The target is the alpha subunit of acetyl/propionyl-CoA carboxylase from Clostridium aceticum.

Target sequence: MMRKFHIIVNGVSYEVEVEEIKDNVATPKIQTPPIAVKSAPARPSAKSMAVQAAKVESPMPGIVLKVFVKEGQEVKEGEVLLILEAMKLENEIYAPVDGIVTGVHVTEGASVANNELLISLE

Starting minibinder sequence: SNYERVVVEDIGAVVDRVKDLLDKVKSDTVLRIKFKGFSVRVSLADQTKDDVEEMLKFIEKNPGSPGAALLTVVLTVLLVILEEKLKEQN

Computed backbone of the complex, before any changes:
């Protein structure tokens, strides 16, 4: 079940999607590729453009639970790269763009600081 | 569209209420919270008062940071969901 919230905290507005996952249903989520990201027509020819470097940094201190990618691996925007555990929250760290992993700067079980570099993409 | 509105004037008050609700609500619901490039899985059964307090401390020490925004959203969603689960238990 998907719910959308407009949360306002001290005048700061957030638009949030919340889904309950406790359901027995194996794959309730067919719609998850972010559709707004599929505005690929706004990229008239990705192959004629230089590959954009991206840095994937930790949003808070935590422990790396799982790493799903390796150097040299091709990834797509929205693909989960790793899981960061902090304060009993499991943060799925996503690829912000399509690219090739040029650096994996953490290992499973590693402690990371706020803003620590996790993954490099090109 | 069909957005639910939640207005919070004091994140400290949210934390106080969430901590109280954690004593009262028993739920194994798992949430996925998506917010401007973040995706977070939250197990209600795993949440503790100490972890919620640690979230508040991070928000206070790191105002305006991406992590503070994430935790503010998480705490607010926890409040709404826990309040609903409490009503379902009664």

All structures here are modeled, and every effect on binding is a prediction drawn from them rather than a measurement.

## Round 1: position 40

The first change puts threonine in place of Val40, a residue in the binder's third strand that rests against the target's Leu89. The result is a better predicted binder than the starting design and becomes the baseline.

Thr40 keeps the Leu89 contact and adds a hydrogen bond to the target's Asn91. Threonine has nearly the same branched shape as valine, with a hydroxyl replacing one methyl group, so it probably suits a site with both a nonpolar and a polar neighbor.

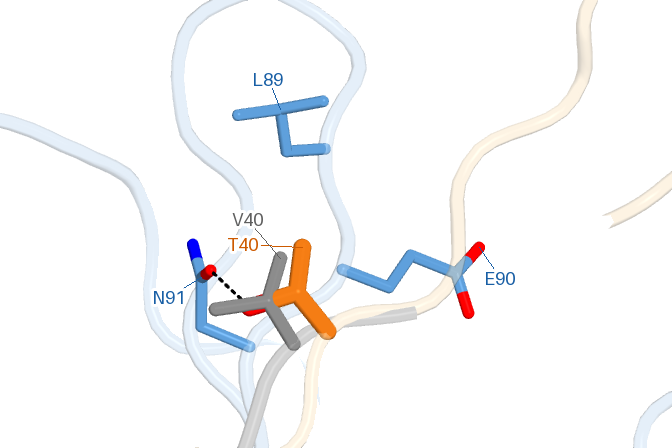
Threonine (orange) in place of Val40 (gray), with the target's Leu89, Glu90 and Asn91 (blue). Throughout, dashed lines are the polar contacts of just the one model drawn; the description keeps to bonds found in a majority of the models.

## Round 2: position 85

Histidine goes in place of Lys85, which forms a salt bridge from the binder's third helix to the target's Glu20. This variant is neither a better nor a poorer predicted binder, and the baseline stands.

His85 only grazes Glu20. The lost salt bridge seems to contribute little, as is common for charge pairs that compete with water.

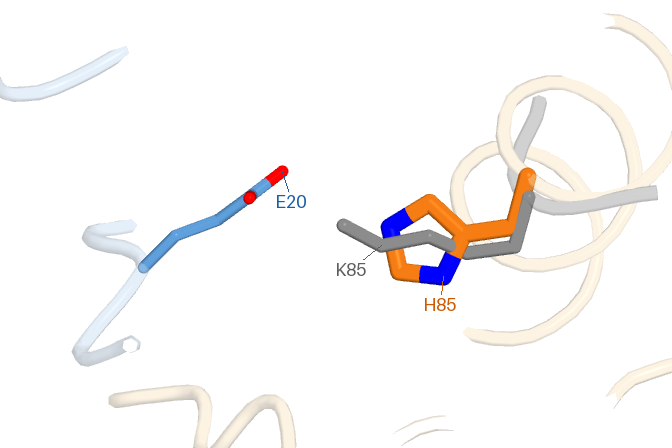
Histidine in place of Lys85, shown with the target's Glu20.

## Round 3: position 73

Val73, in the binder's third helix, lies against the target's Tyr14 and Val16. With leucine in place of Val73, the design is a comparable predicted binder, so valine stays.

Leu73 retains both partners and also reaches the target's Ile7, while the binder's Leu31 loses contact with the target's Val18. This hydrophobic patch appears to accept a larger side chain without rewarding it.

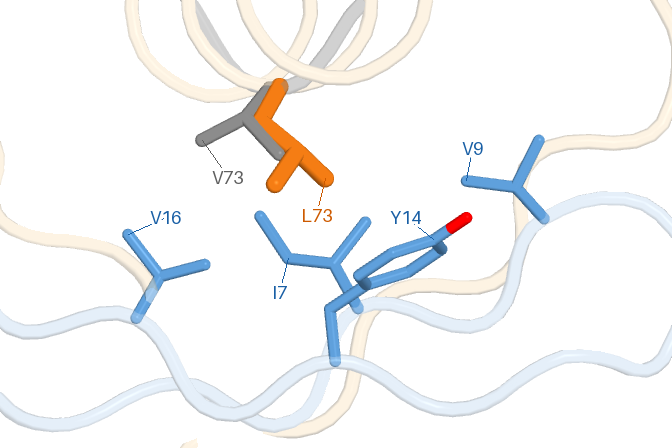
Leucine in place of Val73, with the target's Ile7, Val9, Tyr14 and Val16.

## Round 4: position 5

This round tests lysine in place of Arg5, which leans on the target's Ile8 from the binder's first strand. Predicted binding is about the same, and the change is set aside.

Lys5 makes only glancing contact with the target's His6 and Ile8. The positive charge is preserved, and arginine's closer fit against Ile8 is apparently dispensable.

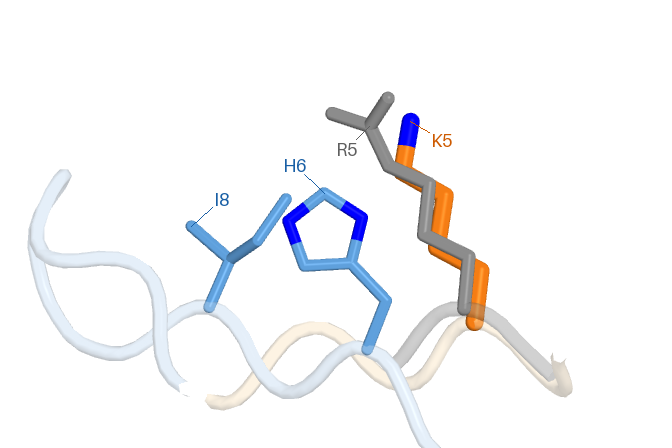
Lysine in place of Arg5, with the target's His6 and Ile8.

## Round 5: position 54

In the binder's second helix, Glu54 contacts the target's Met87. Arginine in place of Glu54 gives an equivalent predicted binder, leaving the baseline as it is.

Arg54 meets the same methionine. Reversing the charge has little effect, probably because the partner is uncharged and either residue can offer it the nonpolar stem of its side chain.

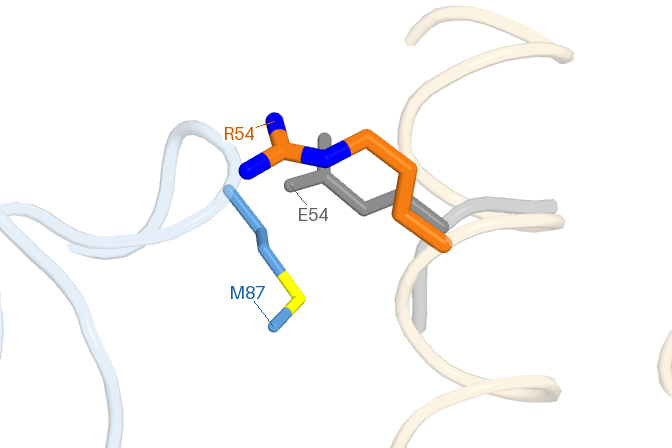
Arginine in place of Glu54, shown with the target's Met87.

## Round 6: position 6

Phenylalanine is tried in place of Val6, whose backbone in the binder's first strand hydrogen-bonds to the target's His6 and Ile8. The variant is a similar predicted binder to the baseline and is not kept.

The backbone bonds persist, and Phe6 gains a contact with the target's Phe5. Elsewhere, the binder's Leu31 and Ile33 both come away from the target's Val18, which may offset what the ring adds.

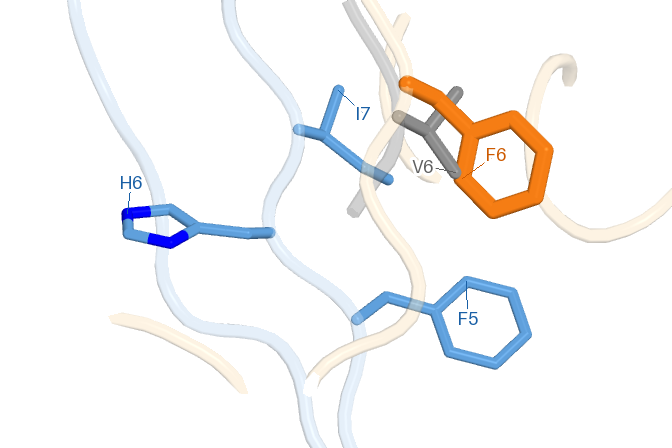
Phenylalanine in place of Val6, with the target's Phe5, His6 and Ile7.

## Round 7: position 80

Val80 sits in the binder's third helix, against the target's Phe5. Isoleucine in place of Val80 makes no appreciable difference to predicted binding, and the baseline is retained.

Ile80 touches the same ring and finds no new partner. A branched hydrophobic residue of either size seems sufficient here.

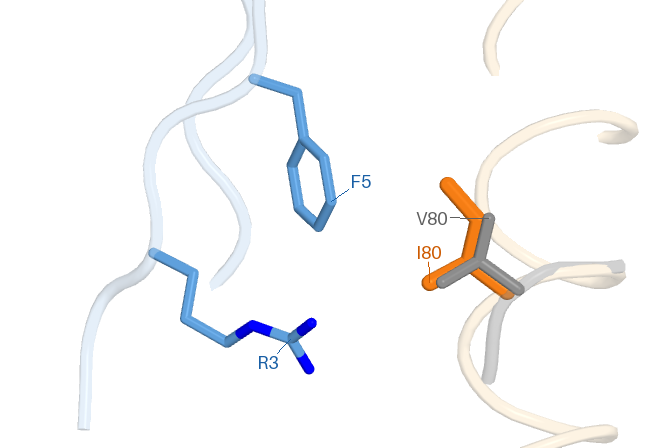
Isoleucine in place of Val80, with the target's Arg3 and Phe5.

## Round 8: position 62

The change is threonine in place of Asn62, a binder loop residue that hydrogen-bonds to the target's Asn114. As a predicted binder, the variant is level with the baseline, which remains in use.

The shorter Thr62 loses the bond and only brushes Asn114. This link between two loops probably gains little over the hydrogen bonds that both side chains could make with water.

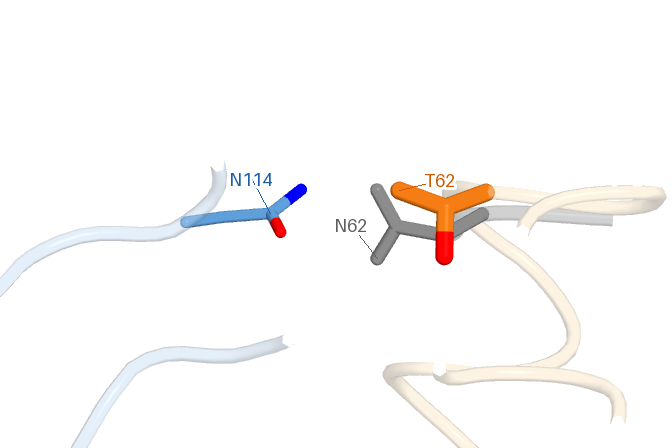
Threonine in place of Asn62, shown with the target's Asn114.

## Round 9: position 29

Thr29, in the loop leading into the binder's second strand, touches the target's Glu20. With isoleucine in place of Thr29, the design is much the same as a predicted binder, so threonine is retained.

Ile29 still lies against Glu20. The contact likely depends on simple shape rather than on the hydroxyl, and a charged partner offers little reward for extra hydrophobic surface.

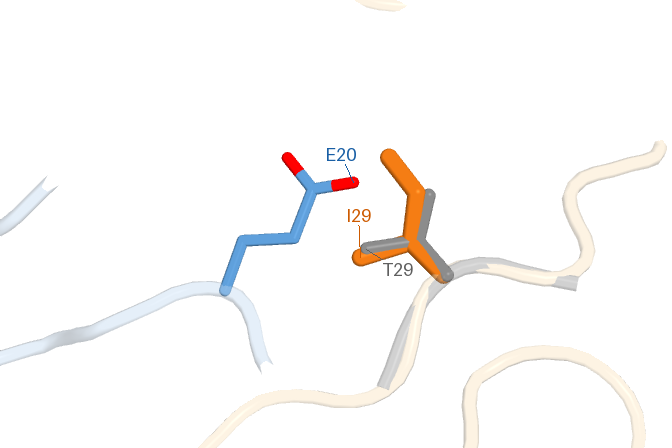
Isoleucine in place of Thr29, shown with the target's Glu20.

## Round 10: position 55

Aspartate is introduced in place of Met55, which extends from the binder's second helix to the target's Met87 and Leu89. The design is a far poorer predicted binder, and the change is discarded.

Asp55 loses Leu89 and scarcely reaches Met87. The likely cost is twofold: a long nonpolar side chain no longer covers these hydrophobic residues, and a carboxylate sits where shedding water is unfavorable. Position 54 tolerates either charge beside the same Met87, so neighboring helix positions can have very different needs.

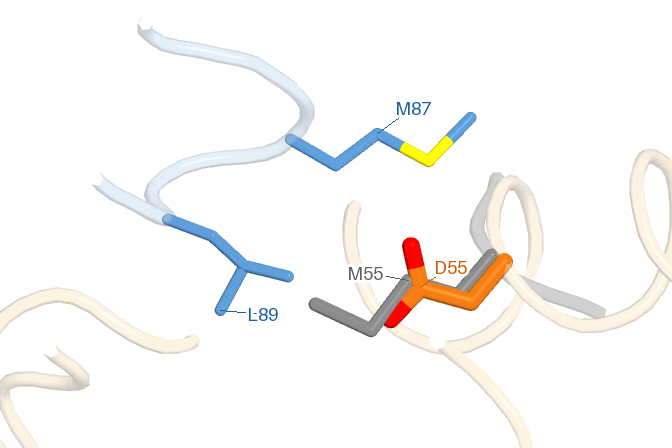
Aspartate in place of Met55, with the target's Met87 and Leu89.

## Round 11: position 84

Glu84, in the binder's third helix, forms a salt bridge with the target's Arg3. Aspartate in place of Glu84 yields a predicted binder on a par with the baseline and is not carried forward.

Asp84 preserves the salt bridge. Arginine's long, flexible side chain can presumably accommodate the shorter acid.

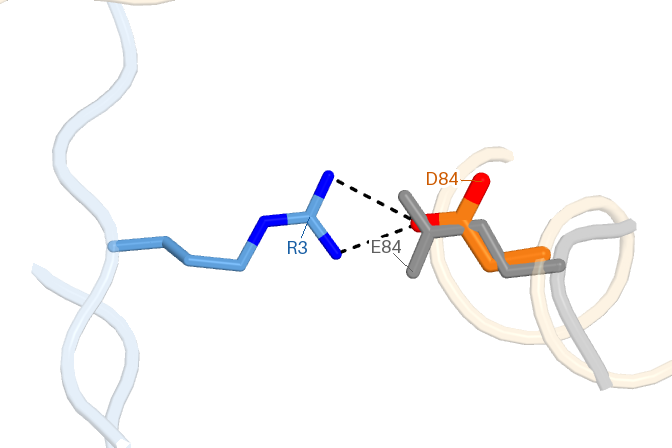
Aspartate in place of Glu84, shown with the target's Arg3.

## Round 12: position 3

This round places tryptophan in place of Tyr3, near the binder's N-terminus. The tyrosine lies across the target's Lys4, Phe5, His6 and Glu15, and hydrogen-bonds to Glu15. The variant is no better or poorer a predicted binder, and tyrosine stays.

Trp3 covers the same residues without the hydrogen bond. A broad aromatic face therefore seems to matter more here than the tyrosine hydroxyl.

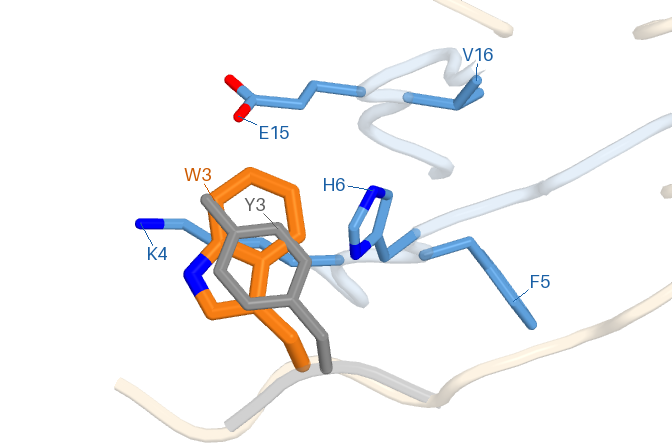
Tryptophan in place of Tyr3, with the target's Lys4, Phe5, His6, Glu15 and Val16.

## Round 13: position 62

Glutamine is tested in place of Asn62, the binder's hydrogen-bonding partner for the target's Asn114. Predicted binding is essentially unchanged, as is the baseline.

Gln62 carries the same amide on a longer arm but makes only marginal contact with Asn114. Both threonine and glutamine give up the bond without evident cost, which suggests that it is optional.

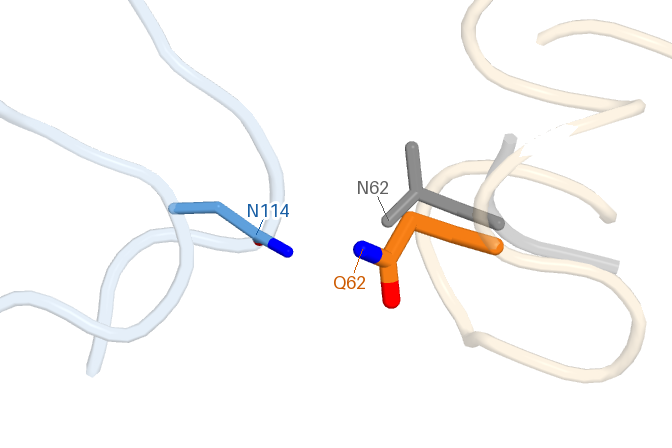
Glutamine in place of Asn62, shown with the target's Asn114.

## Round 14: position 37

Gly37, in the loop between the binder's second and third strands, has only faint contact with the target's Tyr94. Tyrosine in place of Gly37 produces a better predicted binder, and this design, which also carries Thr40, becomes the baseline.

Tyr37 settles against the target's Glu77, Tyr94 and Pro96, hydrogen-bonds to Glu77, and makes a backbone hydrogen bond with Tyr94. Nearby, the binder's Phe38 gains contact with the target's Ile93, although its Ser39 loses a side-chain hydrogen bond to the target's Glu92. The gain probably comes from covering surface that glycine leaves bare and from extending the backbone pairing along the target's strand.

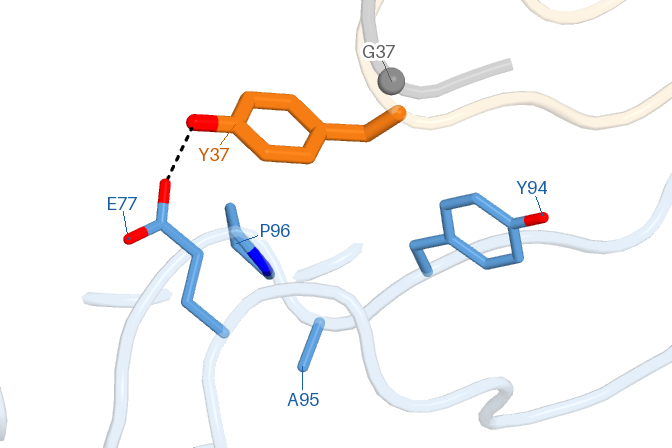
Tyrosine in place of Gly37, with the target's Glu77, Tyr94, Ala95 and Pro96.

## Round 15: position 39

The next change is tyrosine in place of Ser39, in the binder's third strand. The serine fits against the target's Glu92 and Tyr94, with a backbone hydrogen bond to the former and a side-chain hydrogen bond to the latter. This variant is a much poorer predicted binder and is dropped.

Tyr39 loses Glu92 altogether, including the backbone bond, and only skims Tyr94. The ring is probably too bulky for a site where the two strands run close together, so it disrupts their pairing.

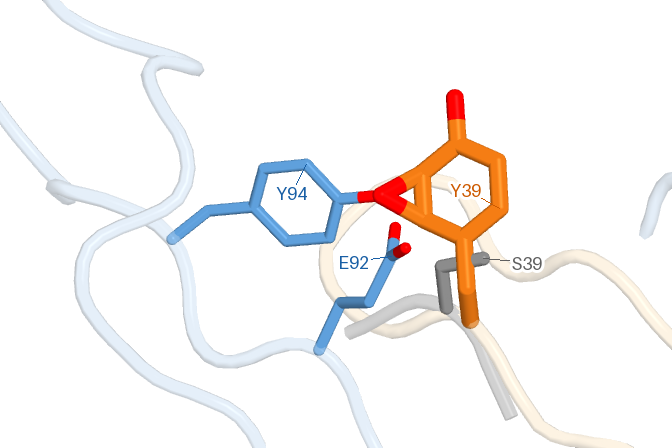
Tyrosine in place of Ser39, with the target's Glu92 and Tyr94.

## Round 16: position 3

In the current baseline, the binder's Tyr3 rests on the target's Lys4, Phe5 and His6. With valine in place of Tyr3, the design is a far poorer predicted binder, so the baseline holds.

Val3 touches the same residues, so the identity of its partners does not explain the drop. Some contacts are lost elsewhere, including the salt bridge from the binder's Arg32 to the target's Glu92. Since tryptophan is tolerated at position 3 and valine is not, a plausible inference is that the site needs the area of an aromatic ring.

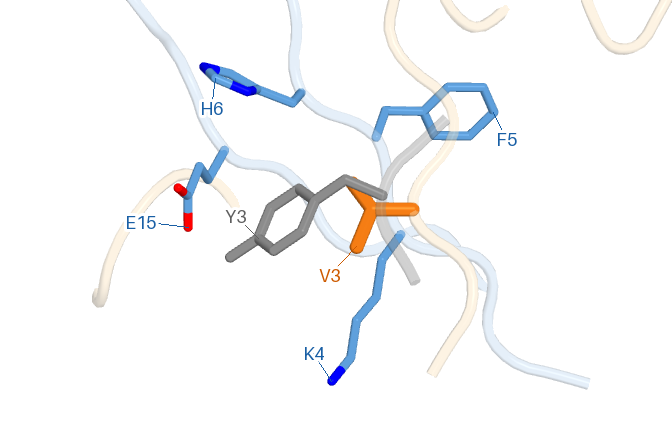
Valine in place of Tyr3, with the target's Lys4, Phe5, His6 and Glu15.

## Round 17: position 46

Histidine goes in place of Asp46, a binder loop residue on the fringe of the target's Lys88. The outcome is a poorer predicted binder, and aspartate is kept.

His46 is just as peripheral to Lys88, and direct contacts offer no clear explanation. Aspartate may provide longer-range attraction to the lysine or help shape the binder's own loop.

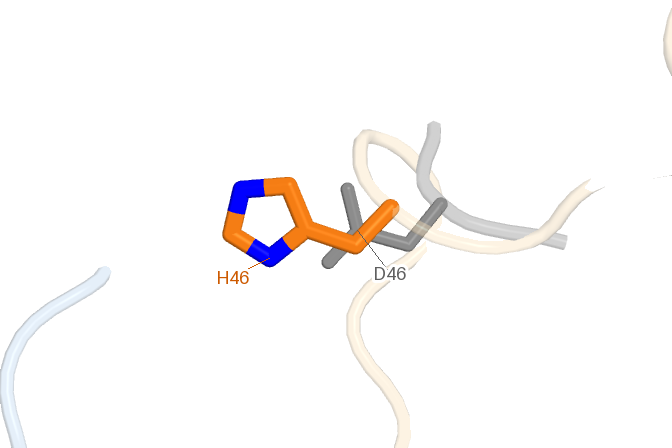
Histidine in place of Asp46, with no target residue close enough to be drawn.

## Round 18: position 11

Ile11, in the binder's first helix, is in slight contact with the target's Val9. Leucine in place of Ile11 leaves the design a comparable predicted binder and is not adopted.

Leu11 has no consistent contact with the target. The position seems to add little to the interface, and the two residues are alike in size and hydrophobicity.

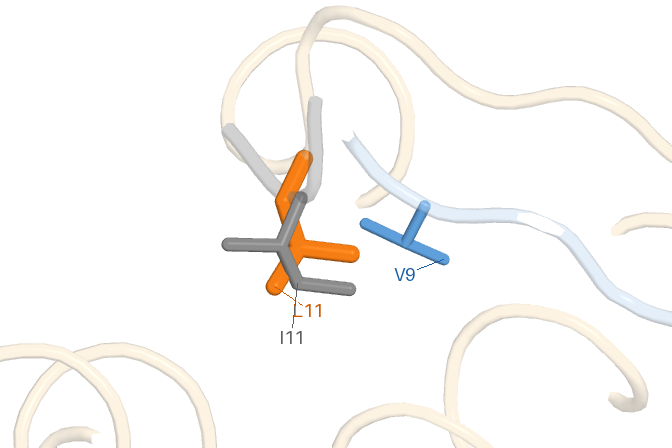
Leucine in place of Ile11, shown with the target's Val9.

## Round 19: position 31

Arginine is tried in place of Leu31, which lies in the binder's second strand against the target's Glu20. The design is a much poorer predicted binder, and the baseline is unchanged.

Arg31 forms no salt bridge with Glu20, nor any other lasting target contact, and the binder shifts on the target. The binder's Val30 loses its backbone hydrogen bond to the target's Ile21, while its Lys34 now touches Ile21 and its Lys36 pairs with the target's Glu19. This pattern suggests that the strand slips out of register, perhaps because a long charged side chain cannot occupy leucine's space.

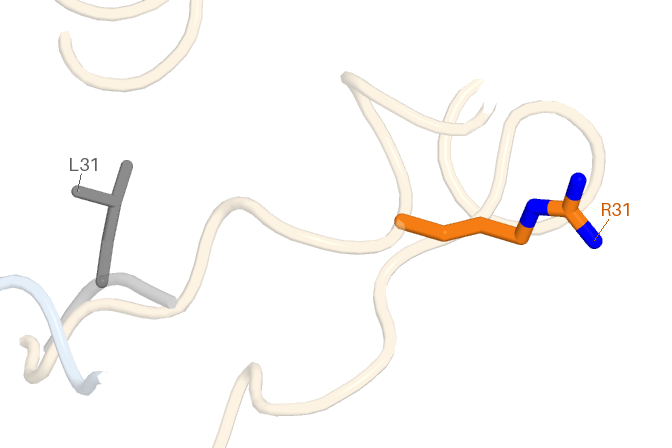
Arginine in place of Leu31, with the old binder laid onto the new pose and no target residue close enough to be drawn.

## The final design

The best design overall is the baseline from round 14, with threonine in place of Val40 and tyrosine in place of Gly37. It is a far better predicted binder than the starting design, and its interface is modeled with confidence.

Final sequence: SNYERVVVEDIGAVVDRVKDLLDKVKSDTVLRIKFKYFSTRVSLADQTKDDVEEMLKFIEKNPGSPGAALLTVVLTVLLVILEEKLKEQN

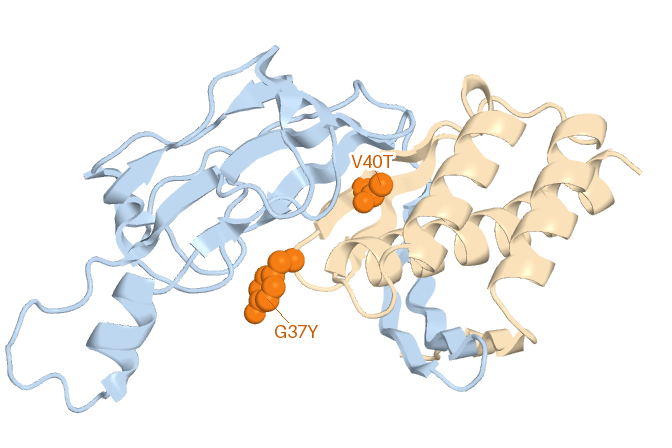
The final complex, with the target in pale blue, the binder in pale orange and the changed side chains, Tyr37 and Thr40, as orange spheres.

## What the predictions favor

The predictions favor a binder that pairs its backbone with the target's strands. Binder positions 4, 6 and 8 follow the target from Lys4 to Asn10, positions 30, 32 and 34 follow Glu17 to Ile21, and positions 37, 39 and 41 follow Glu90 to Tyr94. Both gains arise along this last stretch and add hydrogen bonds while keeping or enlarging nonpolar contact. The preferred residues there are tyrosine at 37 for the target's Glu77, Tyr94 and Pro96, a small serine at 39, and threonine at 40 for the target's Leu89 and Asn91.

Elsewhere, the models favor an aromatic ring at binder position 3, leucine at 31, aspartate at 46, and a long nonpolar side chain such as methionine at 55 against the target's Met87 and Leu89. Binder positions 73 and 80 cover hydrophobic target surface, but modest enlargement brings no predicted benefit. Positions 5, 11, 29, 54, 62, 84 and 85 tolerate the substitutions tested.

The changes to avoid, by these predictions, are a small side chain at binder position 3, a bulky ring at 39, histidine at 46, and charged residues in place of the nonpolar ones at 31 and 55.